The binder covers a patch of Arabidopsis thaliana Dirigent protein 23 made mostly of loops, together with a short stretch of strand and a little helix. Nonpolar side chains, including several prolines, lie there alongside glutamates and lysines.

Target sequence: SRLHSWANRLEETGKDKVTNLQFYFHDTLSGKNPTAVKVAQGTDTEKSPTLFGAVFMVDDALTETADPKSKLVGRAQGLYGSSCKEEVGLIMAMSFCFEDGPYKDSTISMIGKNSAMNPIREMPIVGGTGMFRMARGYAIARTNWFDPKTGDAIVGYNVTIMH

The starting design is a helical minibinder of 85 residues: MLTPEEMLKILKSGKATLEEMIQIKKQLREIFEDAGKKGIKVTKDEFYFYYGIIFYLNQAFYNQHGDDVDSEIKELFKMLKKIFN

Predicted starting complex, target first:
């Protein structure tokens, strides 16, 4: 029952669903139309071998396969920063915003450490919107392709969500 | 003896043999140790090229052995950082 005029405890819970999503994240720093742009850095960032302190704003395509011409399923929008002095490690703060399929107009939120030098990385899914309201889960990231000269990358994501 | 360009090509092919991966690991160690002994520093472009080789080497070992991170791969990156200009 109602505890207060502004707060009410809900006793009924729905049945949790487990959804698996797979898509490819296309991060482009190079060229005339980058999808990731540096928006901040520290005084000594350029002297750091890990670019410690750099922060990038991101609007990256999510595609069905690693082929950049394959079907667009959504966009990853947010930021990442180089947060590790001793390794290439990124703090990720991303919304995966779906534009196609059964979850169109829903989002999931990922925030966590991406130890980018590792072949397999895990980051938590900490919430979502729409059909993914109250979602919790994890994302497994695996680099499909990487250009160390430019920093450009295609990263495969396998995401498991309980909602 | 592989050049750095050859190392990267082999690793990015997805077809590197275990013998090639072990050879590349050994040669990188020798390159970085020799540079350290001689006080030679790598430029920013050279650093990122070697970082790319280490990155793909780690991925290749994982694909064949299931390890997320090899301690020797981490040591190679540490050695590379030490010779960064």
């Amino acid at each position: 029952s109602r505890l207060h005029s502004w707060a009410n405890r809900l006793e009924e819970t729905g049945k949790d669903k487990v959804t698996n999503l797979q898509f490819y994240f296309h991060d482009t720093l190079s060229g005339k139309n980058p999808t990731a742009v540096k928006v901040a850095q520290g005084t000594d960032t350029e002297k750091s071998p890990t670019l410690f302190g750099a922060v990038f704003m991101v609007d990256d395509a999510l595609t069905e396969t690693a082929d950049p011409k394959s079907k667009l399923v959504g966009r990853a929008q947010g930021l990442y920063g180089s947060s590790c002095k001793e390794e290439v490690g990124l703090i990720m703060a991303m919304s995966f915003c779906f534009e196609d399929g059964p979850y169109k107009d829903s989002t999931i939120s990922m925030i966590g450490k991406n130890s980018a030098m590792n072949p397999i990385r895990e980051m938590p899914i900490v919430g979502g919107t729409g059909m993914f309201r109250m979602a919790r889960g994890y994302a497994i990231a695996r680099t499909n392709w990487f250009d160390p000269k430019t920093g450009d990358a295609i990263v495969g994501y396998n995401v498991t969500i309980m909602h | 003896m592989l050049t750095p360009e050859e190392m990267l090509k082999i690793l990015k092919s997805g077809k590197a043999t275990l013998e090639e991966m072990i050879q590349i690991k050994k040669q990188l160690r020798e390159i970085f140790e020799d540079a350290g002994k001689k006080g030679i520093k790598v430029t920013k472009d050279e650093f990122y090229f070697y970082y790319g080789i280490i990155f793909y080497l780690n991925q290749a070992f994982y694909n064949q052995h299931g390890d997320d991170v090899d301690s020797e791969i981490k040591e190679l990156f540490k050695m590379l950082k030490k010779i960064f200009n």

All structures described here are computational predictions, and each outcome comes from scoring the modelled interface rather than from measurement.

At the start, the binder's third helix lays F47, Y51, F55, Y56 and Y62 across the patch, and its fourth helix adds F77 and K81. Each candidate is made from the current lead, initially this design, and compared with it. Residues belong to the binder unless marked as the target's.

Candidate 1 is Y56W/K78R/K81G/F84L. Y56 rests against target F146 and hydrogen-bonds to its backbone, while K78 has no regular partner. K81 and F84 lie against target P49, and K81 also forms a salt bridge and a backbone hydrogen bond with target E86. The result is a large predicted loss. All four new residues only graze the target. Although D45 and Y48 gain contacts, Y51 leaves target V88 and F146, and K44 loses its salt bridge to target E46, suggesting that the binder shifts.

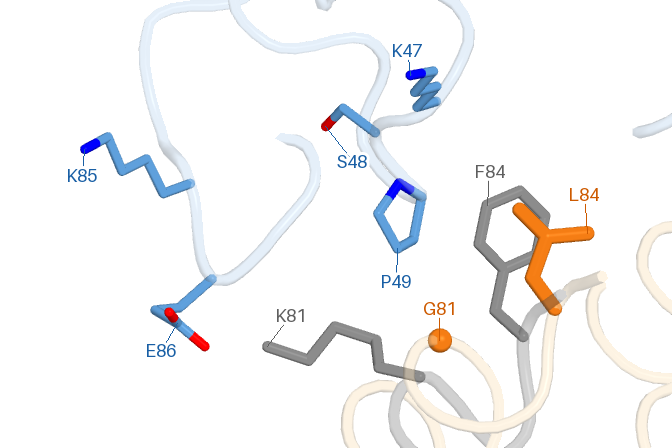
K81G and F84L near target K47, P49 and E86, with old side chains gray, new ones orange and target residues blue. Here and below, any dashes link polar atoms that lie close in one sampled model; the discussion ignores those that don't recur across predictions.

Candidate 2, D67I/K78R/K81G/F84L, again replaces the side chains that meet target P49 and E86, this time together with D67, a loop residue with no lasting target contact. It scores above the start and becomes the current lead. R78 now leans on target E86, L84 keeps target P49, K74 pairs with target E87, and F77 extends to target P49 and V88. These contacts may compensate for those of K81. Since the two candidates differ at both 56 and 67, neither position alone can be credited with the reversal.

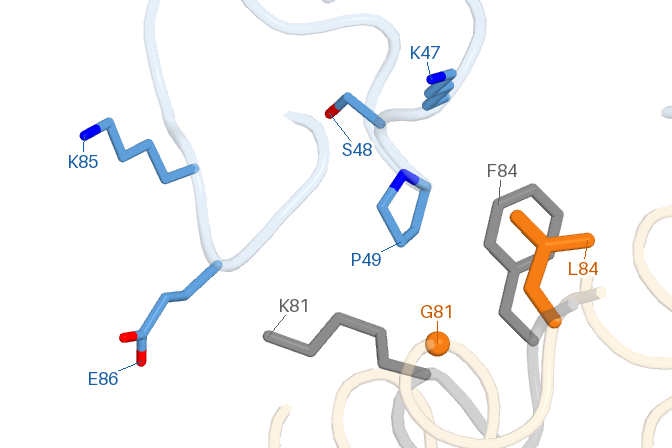
F84L and K81G beside target K47, P49 and E86.

Candidate 3 carries M21L/Q23S/F49L/Y56W. Of the replaced residues, only Y56 engages the target, through its hydrogen bond to the backbone of target F146. Predicted affinity is essentially unchanged, and the edits are set aside. W56 brushes target N144, W145 and F146, and Q59 loses its hydrogen bond to the backbone of target T143. A hydrogen bond from D70 to target N118 and a salt bridge from R78 to target E86 may balance this.

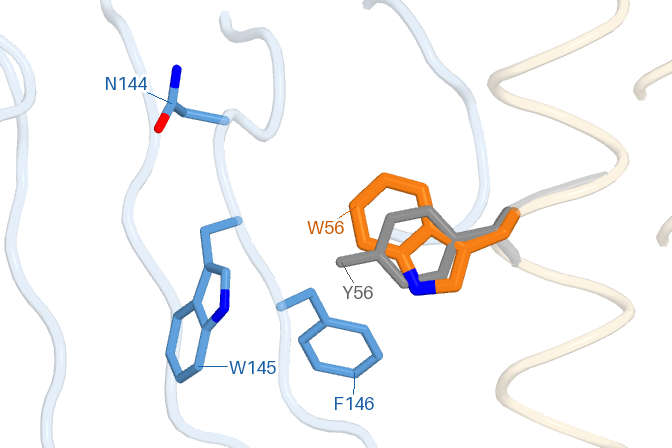
Y56W with target N144, W145 and F146.

Candidate 4, L11T/Q23S/I54L/Y56W, joins the same replacement of the hydrogen-bonding tyrosine to three edits at positions without steady target contacts. A slight predicted gain makes it the current lead. Here W56 settles against target W145 and F146, though Q59 again loses its hydrogen bond. The broad indole ring may repay lost polar contacts with packing, but it fits loosely in the earlier candidates, so any benefit seems to depend on the surrounding sequence.

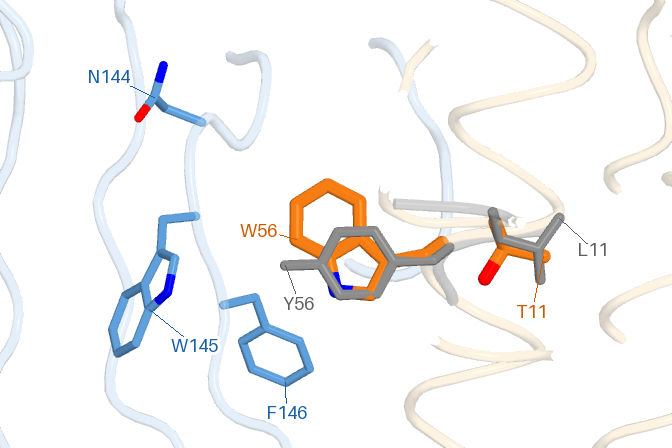
Y56W and L11T, shown with target N144, W145 and F146.

Candidate 5 is D45W/Y51W/F77I/L84M. In the current lead, D45 forms a salt bridge with target K149, and L84 meets target P49. Y51 touches target V88, M117, F146 and P148, while F77 spans target P49, T50, E87, V88 and M117. The combination is expected to reduce affinity sharply. The salt bridge disappears, W51 keeps only target V88 and M117, and I77 keeps only target M117. Wider contact by M84 apparently cannot replace this aromatic packing, although no single edit can be blamed.

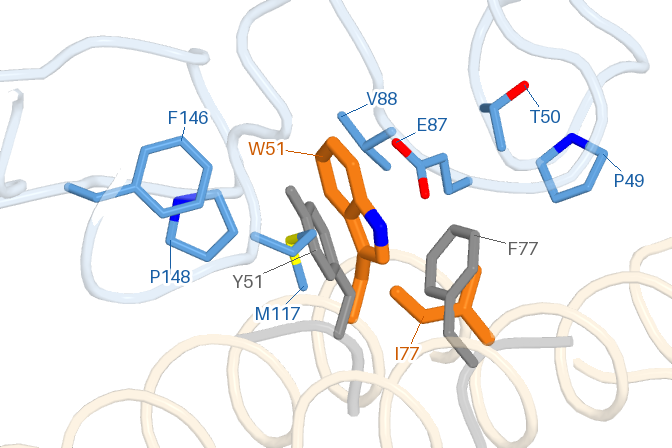
Y51W and F77I among target P49, V88, M117, F146 and P148.

Candidate 6 makes the single edit Y51Q, removing the ring that lies against target V88, M117, F146 and P148. It scores level with the current lead, which is kept. Glutamine still reaches target M117 and P148, while W56, F77 and R78 give up some packing. A long polar side chain thus seems able to cover enough of this site.

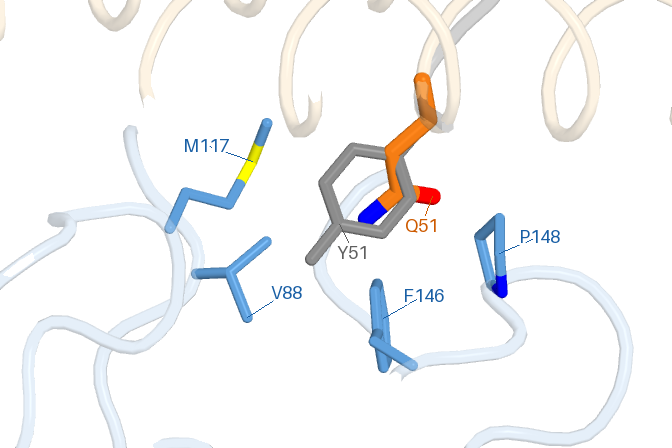
Y51Q with target V88, M117, F146 and P148.

Candidate 7, W56L/Q59L/F77K/L84V, alters contacts across the patch: W56 with target W145 and F146, Q59 with target P119, L84 with target P49, and F77 with the cluster around target V88 and M117. These edits are predicted to destabilize the complex severely. The binder cannot be placed reliably, so no new contacts can be described. Putting a charge into the largely nonpolar site of F77 is a plausible cause, but the other edits may contribute.

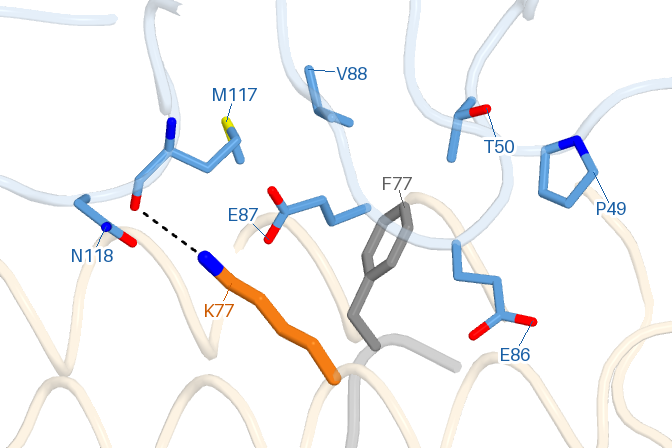
F77K near target P49, T50, E87, V88 and M117.

Candidate 8 is G36E/N58G/D70T/L84K. G36 has no regular target partner, whereas N58 hydrogen-bonds to the backbone of target M117 and touches target P119. D70 meets target N118, and L84 meets target P49. No appreciable change in affinity is predicted, and the current lead stands. G58 loses the hydrogen bond and the third helix loses some packing, but T70 and K84 keep their partners. New contacts from K74 to target M117 and N118 may offset the losses.

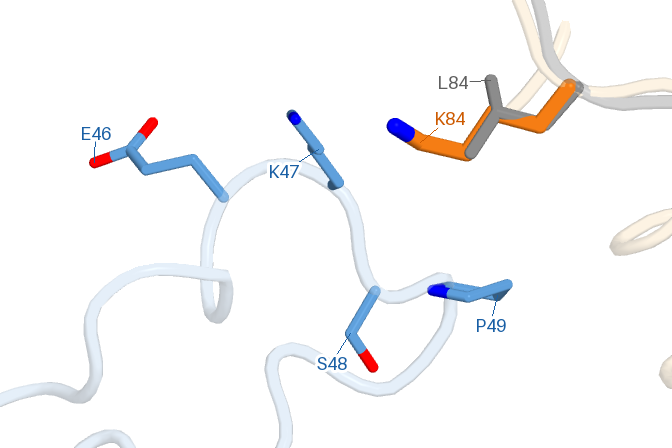
L84K beside target E46, K47, S48 and P49.

Candidate 9 consists of M21L, at a second-helix position that makes no lasting contact with the target. It scores slightly above the current lead and replaces it. Leucine does not engage the target either, so the contacts do not explain the result. It might support the binder's own fold, a small effect that the other edits in candidate 3 could have masked.

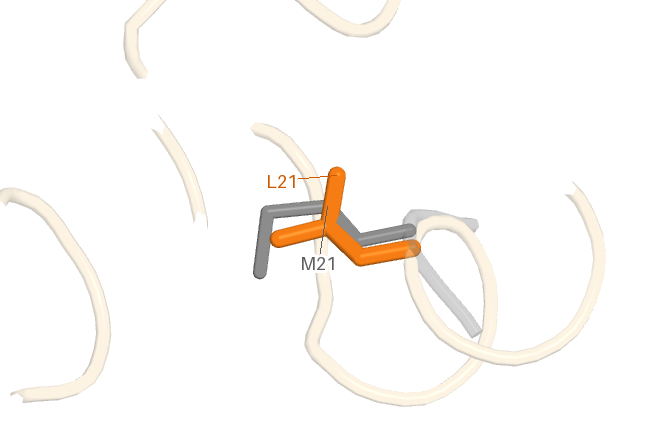
M21L, with no target residue near enough to be drawn.

Candidate 10 combines D34N/Y51L/N58G/D70T. D34 has no steady target contact, Y51 covers target V88, M117, F146 and P148, and N58 and D70 hydrogen-bond to target M117 and N118, respectively. This set brings a predicted loss. L51 leaves the tyrosine's partners and only skims target P49, both hydrogen bonds vanish, and W56 parts from target W145 and F146. New contacts from L8 and T11 to target P148 suggest that the binder tilts. Because candidate 8 tolerates N58G/D70T, suspicion falls on Y51L, though it is not tested alone.

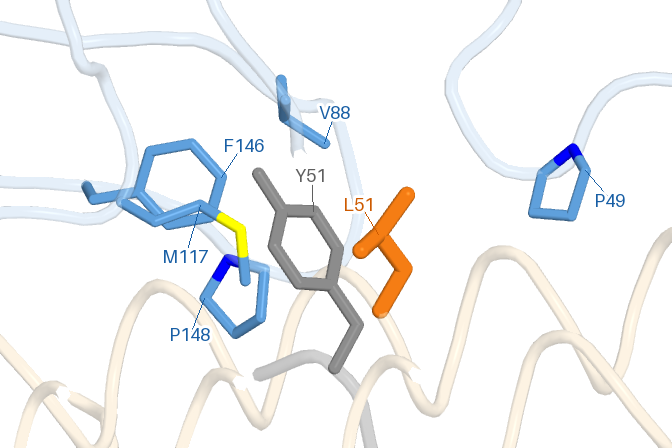
Y51L amid target P49, V88, M117, F146 and P148.

Candidate 11 isolates N58G, removing the side chain that meets target P119 and the backbone of target M117. The edit is neutral in the prediction and is not carried forward. Glycine makes only glancing contact with target P119, W56 loses target W145, and D70 loses its hydrogen bond. These interactions appear dispensable, so N58G alone is unlikely to account for candidate 10.

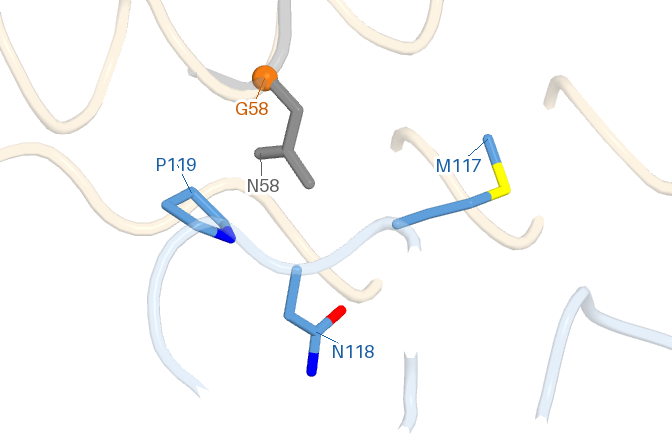
N58G next to target M117, N118 and P119.

Candidate 12 is K74L/R78K/G81I/L84I. K74 forms a salt bridge with target E87, R78 rests on target E86, and L84 lies against target P49, which G81 hardly reaches. Modelled affinity holds steady, leaving the current lead in place. L74 and K78 still touch the same glutamates, although the salt bridge is gone. I81 fills space beside target P49 and E86, perhaps compensating as I84 and F77 draw back from that proline.

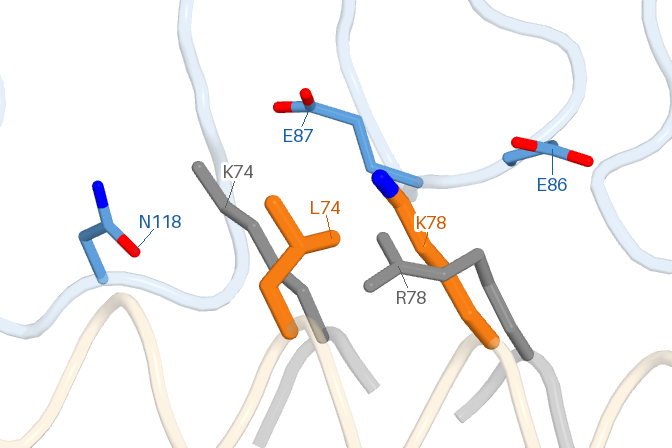
K74L and R78K with target E86, E87 and N118.

Candidate 13 carries Y51F/D70T/G81A/L84K. Y51 sits among target V88, M117, F146 and P148, D70 hydrogen-bonds to target N118, and L84 and, faintly, G81 touch target P49. The candidate roughly ties with the current lead and is not adopted. F51 retains all the tyrosine's partners, suggesting that the hydroxyl matters little. A81 and K84 both meet target P49, and K74 takes over hydrogen bonding to target N118, which may balance reduced third-helix packing at target M117 and P119.

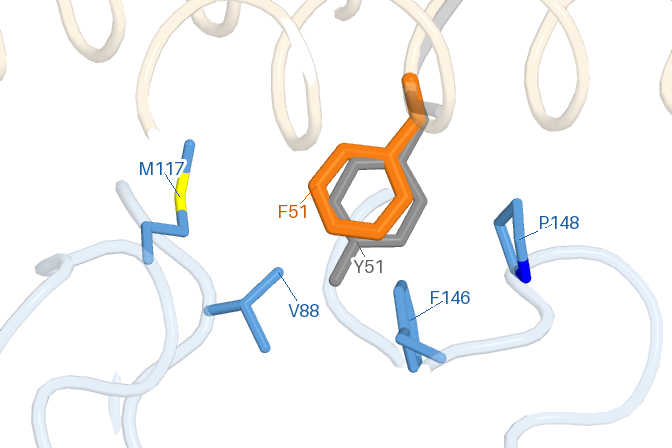
Y51F with target V88, M117, F146 and P148.

Candidate 14 applies Y51Q to a lead that now includes L21, with the tyrosine again touching target V88, M117, F146 and P148. As before, predicted affinity barely moves, and Y51 stays. Q51 keeps target M117 and P148, W56 loses target F146, and R78 trades packing for a salt bridge with target E86. The repeat supports the inference that position 51 does not require a ring.

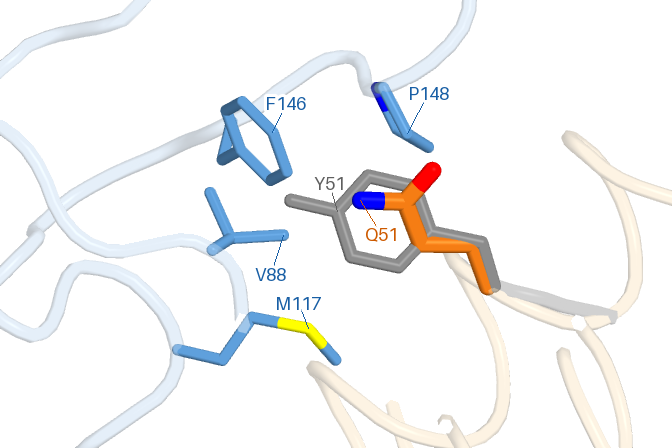
Y51Q beside target V88, M117, F146 and P148.

The best design overall is candidate 9, which scores far above the start and has a confidently predicted interface. It accumulates L11T/M21L/Q23S/I54L/Y56W/D67I/K78R/K81G/F84L.

Final sequence: MLTPEEMLKITKSGKATLEELISIKKQLREIFEDAGKKGIKVTKDEFYFYYGILFWLNQAFYNQHGIDVDSEIKELFRMLGKILN

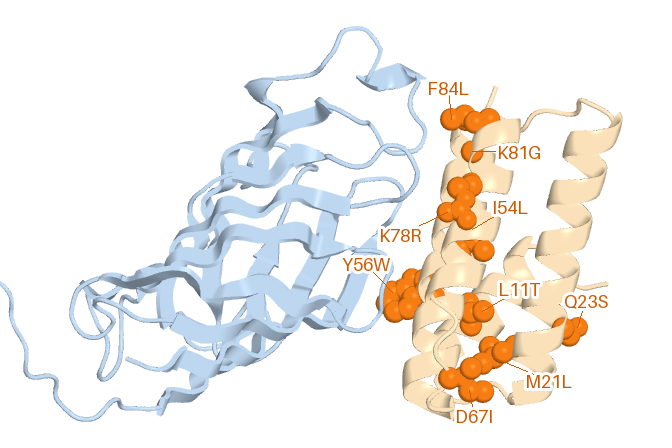
The final complex, with the target pale blue, the binder pale orange and side chains that differ from the start as orange spheres.

Against this target, the predictions favor broad nonpolar packing from two helices. On the third, F47 covers target P49, F55 covers target M117, T143 and F146, and Y62 covers target P119 and I120, although none of these is varied. W56 can pack against the target strand when the surrounding sequence suits it. Position 51 accepts tyrosine, phenylalanine or glutamine, all of which reach both target M117 and P148. On the fourth helix, F77 links the target loops bearing P49, V88 and M117, while K74 and R78 place long side chains against target E87 and E86.

Individual polar contacts seem less important: position 58 tolerates glycine and, within combined edits, 70 tolerates threonine and 74 leucine. Positions 81 and 84 also accept varied side chains. The edits to avoid are isoleucine or lysine at 77 and leucine or tryptophan at 51. None is tested alone, but every candidate containing one is predicted to bind more weakly.